The target was PR domain zinc finger protein 14-like, from Xenia sp. Carnegie-2017.

Target sequence: MKTLPKDLYINTATIPNAGRGVFTKKKVEINTRFGPYRGEVLSLKDAEDGRDPAYMWEIVQGGKVVYCIDGKDLAQGNWMRFVNCARFEEEQNIIAYQYNGEIYYRVYKEIEADKELLVWYGDEYAEQLGISLFDEEDNDKHQFEVGGHSCRHCGRMYTYPDYLEKHLKRCPMLVLRTLGMSTLWSKVQ

Starting minibinder: MPSKKPGVFFRSYVKFLKKNGLTREEMKEVFRKYRKEAHRAYFESPEEFEKKLEKIVEIIKSQ

All structures and outcomes described here were computed predictions of the interface, not measurements.

The first variant changed binder phenylalanine 43 to tyrosine, in the second helix, where the ring lay against the target's Arg87 and Trp120. The modeled complex suggested essentially unchanged binding, so the starting design remained the current lead. Although the pose shifted, tyrosine kept both partners, and its hydroxyl apparently added little.

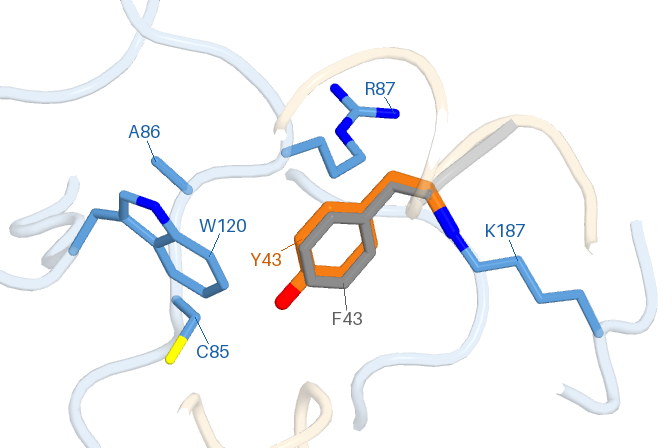
Phenylalanine 43 to tyrosine, with the old side chain in gray, the new in orange, and target residues including Arg87 and Trp120 in blue. Throughout, dashed lines are the polar contacts of just the one model drawn; a bond that most other predictions lack is treated as absent in the text.

Next came proline 6 to glutamate with phenylalanine 9 to isoleucine. Pro6, in the binder's opening loop, touched target Trp57, Cys85 and Tyr121, while Phe9, in its first helix, touched target Trp120. This form was predicted to grip less tightly. The glutamate reached Trp120 and hydrogen-bonded to the Tyr121 backbone but left Trp57 and Cys85, and the isoleucine found no stable partner. Either loss of packing could have been responsible.

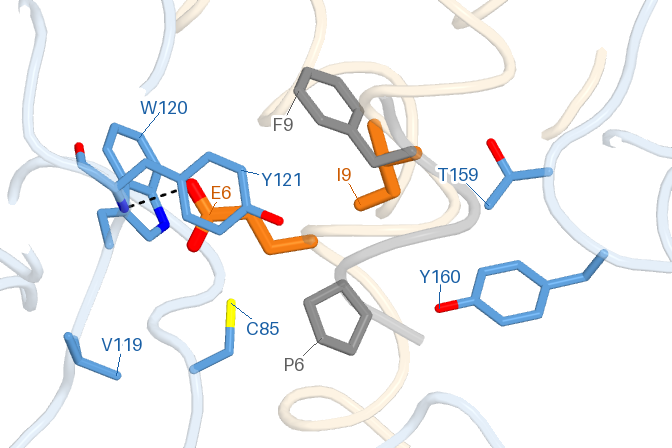
Proline 6 to glutamate and phenylalanine 9 to isoleucine, with target Cys85, Trp120 and Tyr121.

Leucine 22 to valine altered the loop between the binder's helices, where leucine only grazed target Phe134. With valine swapped in, predicted binding stayed about level with the current lead. Valine grazed the same ring, suggesting a peripheral position.

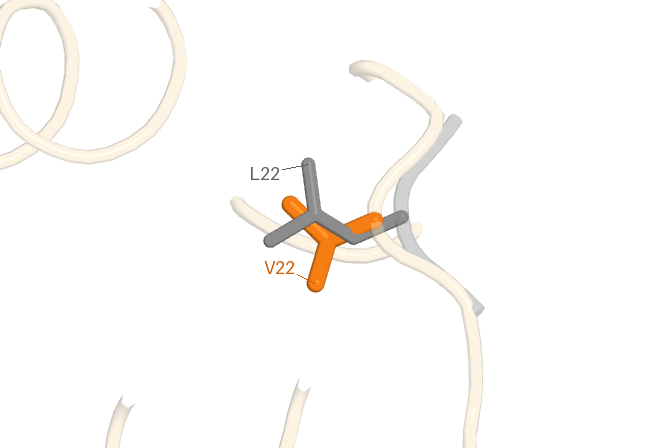
Leucine 22 to valine, with no target residue near enough to draw.

Proline 6 to methionine revisited the contact with target Trp57, Cys85 and Tyr121. The model indicated tighter binding, and this variant became the current lead. Methionine kept those partners, added target Trp120 and made a hydrogen bond from its backbone to Tyr121. Its long, nonpolar side chain probably suited this aromatic patch, and unlike proline it had a backbone NH to offer.

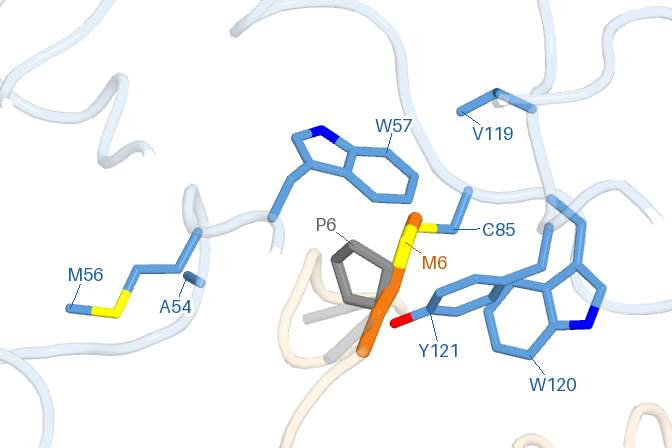
Proline 6 to methionine, with target Trp57, Cys85, Trp120 and Tyr121.

The binder's second helix then took methionine 27 to valine, lysine 36 to phenylalanine and phenylalanine 43 to methionine. On the target, the first position had touched Gly130, Ile131 and Phe134, the second Glu89, and the third Cys85, Arg87 and Trp120. This form was computed to hold on more tightly, and all three replacements were carried forward. In a shifted pose, binder Phe36 spread across target Ala86, Arg87, Phe88, Glu89 and Trp120, whereas the valine kept only Phe134 and the new methionine had no lasting contact. The ring's broad packing was a plausible cause, though this variant did not isolate it.

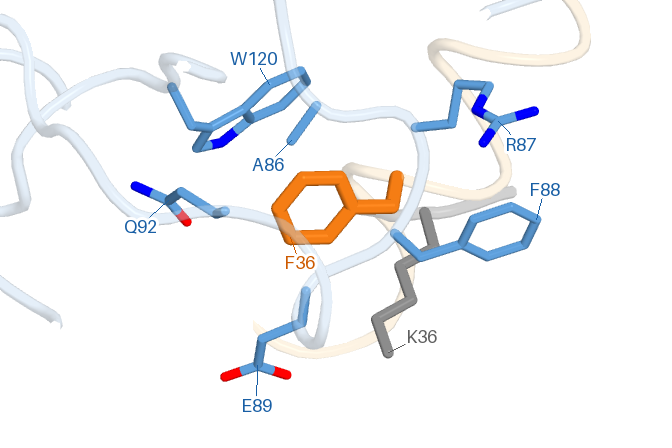
Lysine 36 to phenylalanine, with target Ala86 through Glu89 and Trp120.

Another variant combined lysine 5 to tyrosine, arginine 11 to glutamate and arginine 35 to glutamate. The binder's Lys5 had hydrogen-bonded to target Asn84, its Arg11 had paired with target Glu58 and Glu136, and its Arg35 had paired with target Glu89 while resting on Trp120. These swaps left a far weaker predicted binder. The tyrosine moved to target Cys154, the salt bridges disappeared, and binder Glu11 sat near the like-charged Glu136. Placing acids against an acidic surface probably outweighed a new hydrogen bond from binder Glu35 to Trp120.

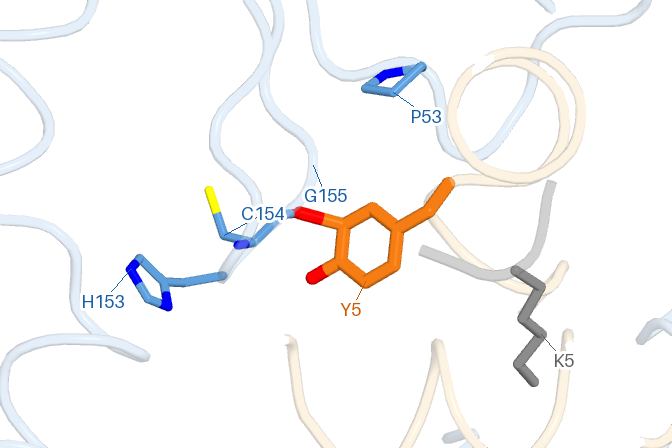
Lysine 5 to tyrosine, with target Pro53, His153 and Cys154.

Valine 8 to glycine was paired with lysine 15 to arginine. The valine had rested on target Pro53, and the lysine had engaged target Glu136 and the Leu133 backbone. The modeled complex showed no real change in binding, and the current lead stayed. Glycine only brushed Pro53, while binder Arg15 and Arg11 both found target Glu48, perhaps trading one set of polar contacts for another.

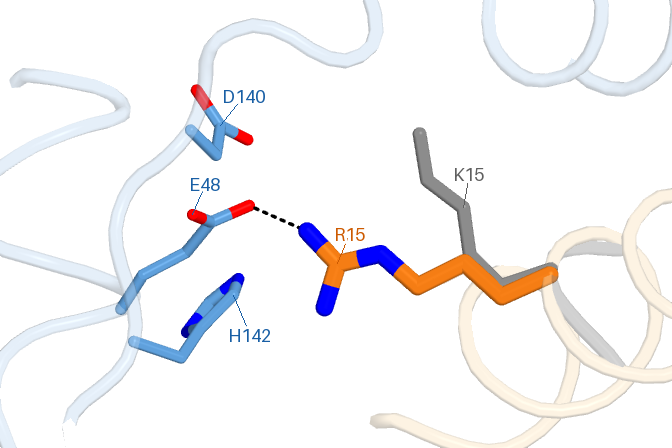
Lysine 15 to arginine, with target Glu48, Asp140 and His142.

Phenylalanine 9 to isoleucine was then made alone, removing a ring that now lay on target Trp120 and Tyr121. The isoleucine form had a much looser predicted grip. It made no steady contact, the pose moved, and binder Phe31 also lost Trp120. The shorter, branched side chain apparently could not replace the aromatic packing.

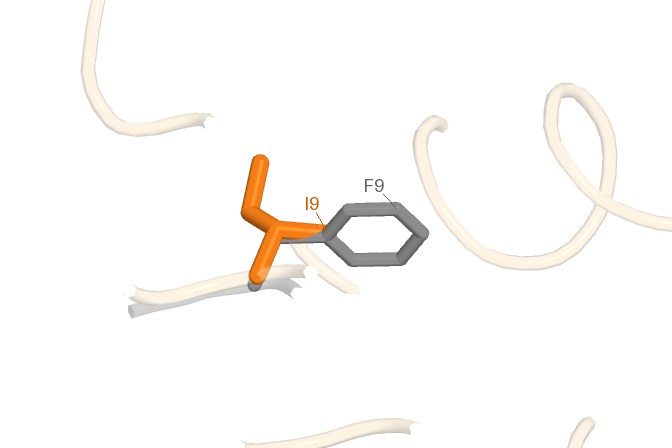
Phenylalanine 9 to isoleucine, with no target residue within drawing range.

Phenylalanine 36 to isoleucine made the same exchange against target Ala86 through Glu89 and Trp120. With this swap, the binder was expected to be far weaker. No reliable pose emerged, so new contacts could not be read, but the result suggested that the broad ring was an anchor.

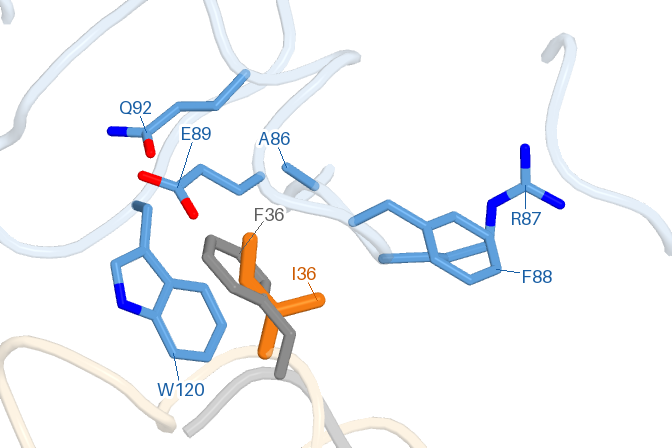
Phenylalanine 36 to isoleucine, laid onto the earlier pose beside target Arg87, Phe88 and Trp120.

Lysine 5 to isoleucine, valine 14 to isoleucine and leucine 22 to phenylalanine came together. On the target, the lysine had bonded to Asn84, the valine had touched Leu133 and Phe134, and the leucine had skimmed Phe134. The model pointed to looser binding. Binder Ile5 traded Asn84 for target Ala54, Pro172 and Met173, binder Ile14 added target Gly130, and the new ring stayed marginal. The shifted pose separated binder Phe9 from target Tyr121 and binder Phe31 from target Trp120, possibly costing more than the added packing returned.

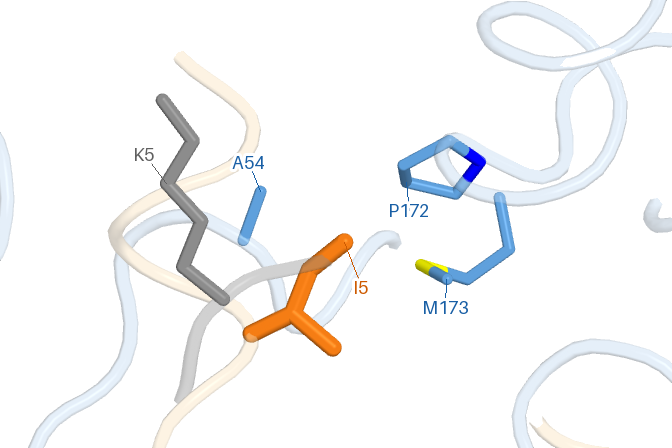
Lysine 5 to isoleucine, with target Ala54, Pro172 and Met173.

Arginine 40 to tryptophan replaced a second-helix residue that lay along target Arg87 and Phe88 and hydrogen-bonded to the Arg87 backbone. The tryptophan form was predicted to grip far less tightly. Only the packing against Arg87 survived, and the rigid, bulky ring may have fitted this target loop poorly.

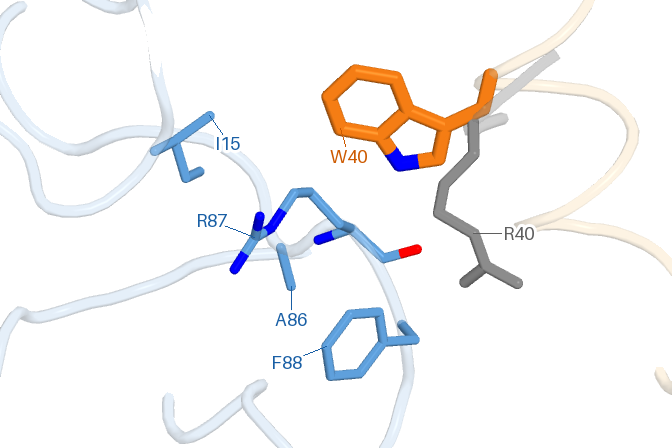
Arginine 40 to tryptophan, with target Ala86, Arg87 and Phe88.

Valine 8 to glycine returned, now with phenylalanine 10 to methionine. The valine had touched target Pro53, and the first-helix phenylalanine had sat among target Tyr121, Ala126, Leu129, Gly130 and Leu133. Swapping in both gave a stronger predicted binder, which became the current lead. Methionine kept all those partners except Gly130, glycine nearly released Pro53, and binder Arg11 gained a salt bridge to target Glu48. A flexible side chain may have settled better against the target helix, but the contacts did not clearly explain the gain, and neither replacement was tested alone.

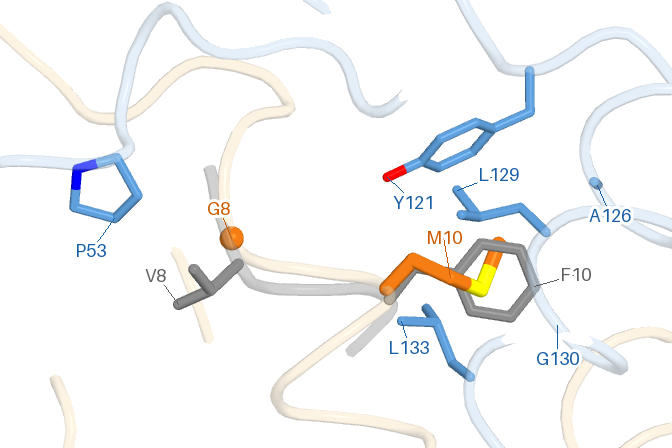
Phenylalanine 10 to methionine and valine 8 to glycine, with target Pro53, Tyr121, Leu129 and Leu133.

Lysine 5 to arginine was combined with arginine 40 to methionine. The lysine now touched target Ala54 and Tyr55 as well as Asn84, and binder Arg40 still held target Arg87 and Phe88. Modeled binding was about the same, and neither replacement was kept. The new arginine retained only Ala54, and the methionine only Arg87. Methionine thus lost the same contacts as tryptophan had, suggesting that tryptophan's penalty owed more to shape than to the missing hydrogen bond.

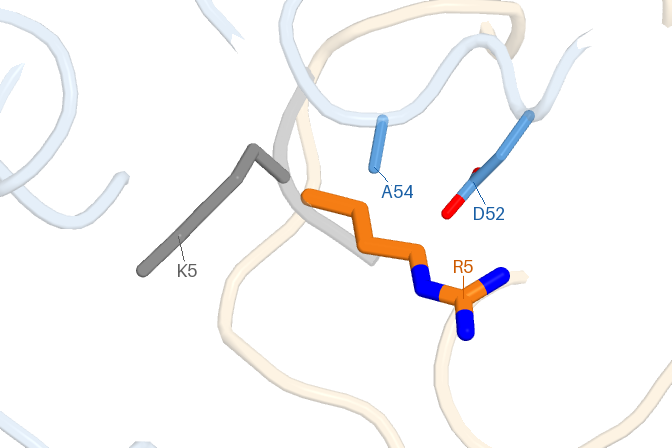
Lysine 5 to arginine, with target Asp52 and Ala54.

Lysine 5 to arginine appeared again, with phenylalanine 9 to tyrosine and arginine 11 to asparagine. Beyond the lysine's contacts, this involved the ring on target Trp120 and Tyr121 and the salt bridges to target Glu48, Glu58 and Glu136. This form had a weaker computed grip. The new arginine again kept only Ala54, the tyrosine lost Tyr121, and the asparagine touched target Leu133 without any salt bridge. Losing the positive charge probably hurt, although the tyrosine may have contributed.

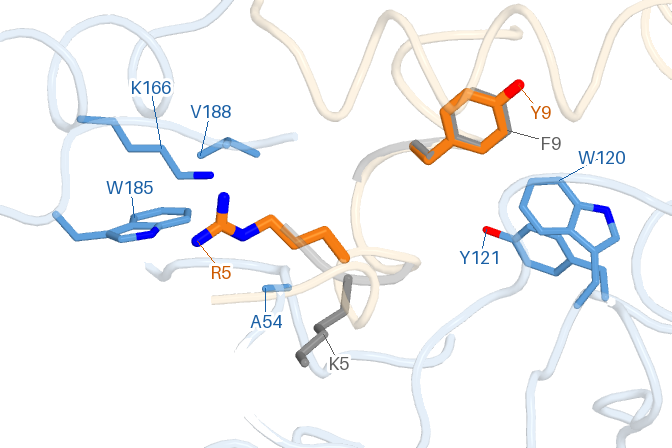
Lysine 5 to arginine and phenylalanine 9 to tyrosine, with target Ala54, Trp120 and Tyr121.

Valine 14 to alanine, lysine 15 to arginine and arginine 35 to isoleucine followed. The valine had covered target Leu133 and Phe134, the lysine by now had no regular partner, and the arginine had engaged target Glu89 and Trp120. The binder ended up weaker in the prediction. Alanine lost Phe134, and isoleucine kept Trp120 but could not pair with Glu89. New salt bridges from binder Arg15 to target Glu48 and Glu136 apparently did not compensate, especially as binder Arg11 lost Glu136.

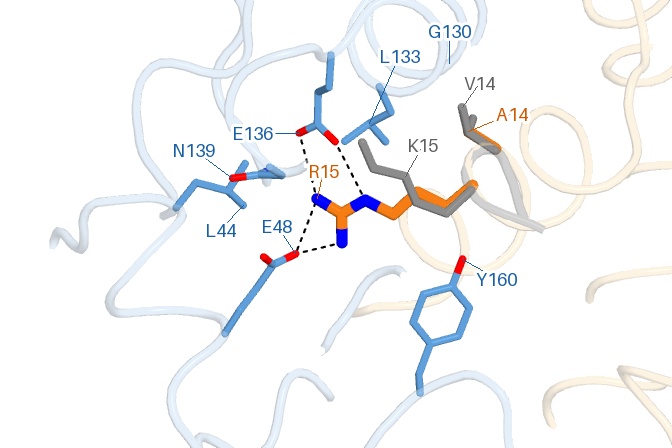
Lysine 15 to arginine and valine 14 to alanine, with target Glu48, Leu133 and Glu136.

Lysine 15 to methionine changed that unengaged first-helix residue alone. The modeled complex suggested similar binding, leaving the current lead in place. Methionine only skimmed target Leu133, consistent with a position that contributed little.

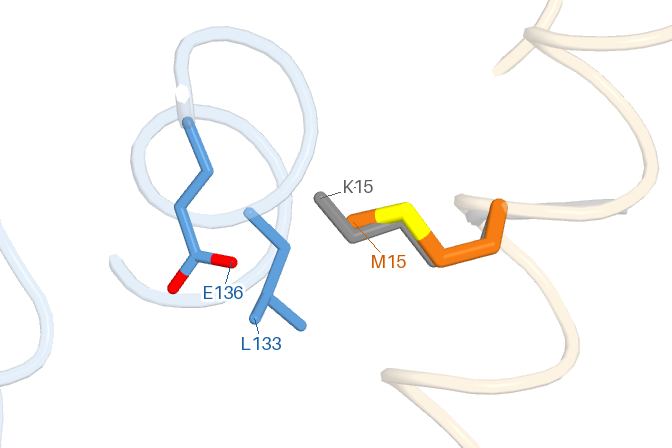
Lysine 15 to methionine, with target Leu133 and Glu136.

The best design overall carried Met6, Gly8, Met10, Val27, Phe36 and Met43. It was predicted to bind far better than the starting design, with a confidently modeled interface.

Final sequence: MPSKKMGGFMRSYVKFLKKNGLTREEVKEVFRKYRFEAHRAYMESPEEFEKKLEKIVEIIKSQ

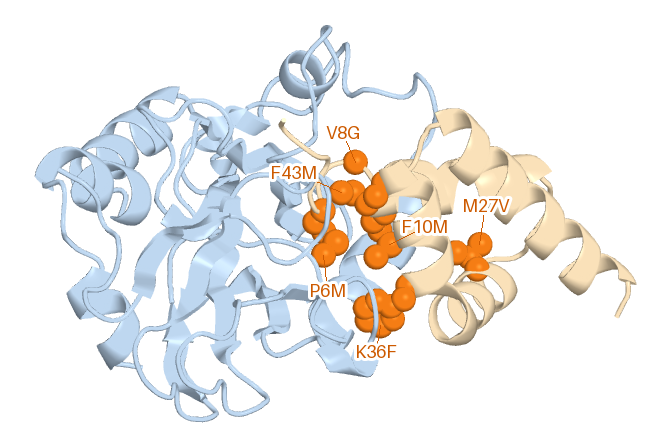
The final complex, with the target in pale blue, the binder in pale orange and the replaced side chains as orange spheres.

Taken together, the predictions favored a binder that surrounded the target's Trp120 and Tyr121 with nonpolar side chains: methionine at position 6 and phenylalanine at 9 and 36, the latter also covering target Ala86 through Glu89. Along the target helix bearing Leu129, Leu133 and Phe134, they favored hydrophobic packing from binder Met10 and Val14. Arginines at binder positions 11 and 35 suited the nearby target glutamates, although the evidence for these four positions came from combined replacements. Binder positions 15, 22 and 43 appeared more tolerant. The predictions argued most directly against isoleucine at 9 or 36 and tryptophan at 40, and also disfavored variants that removed or reversed the positive charge at 5, 11 or 35.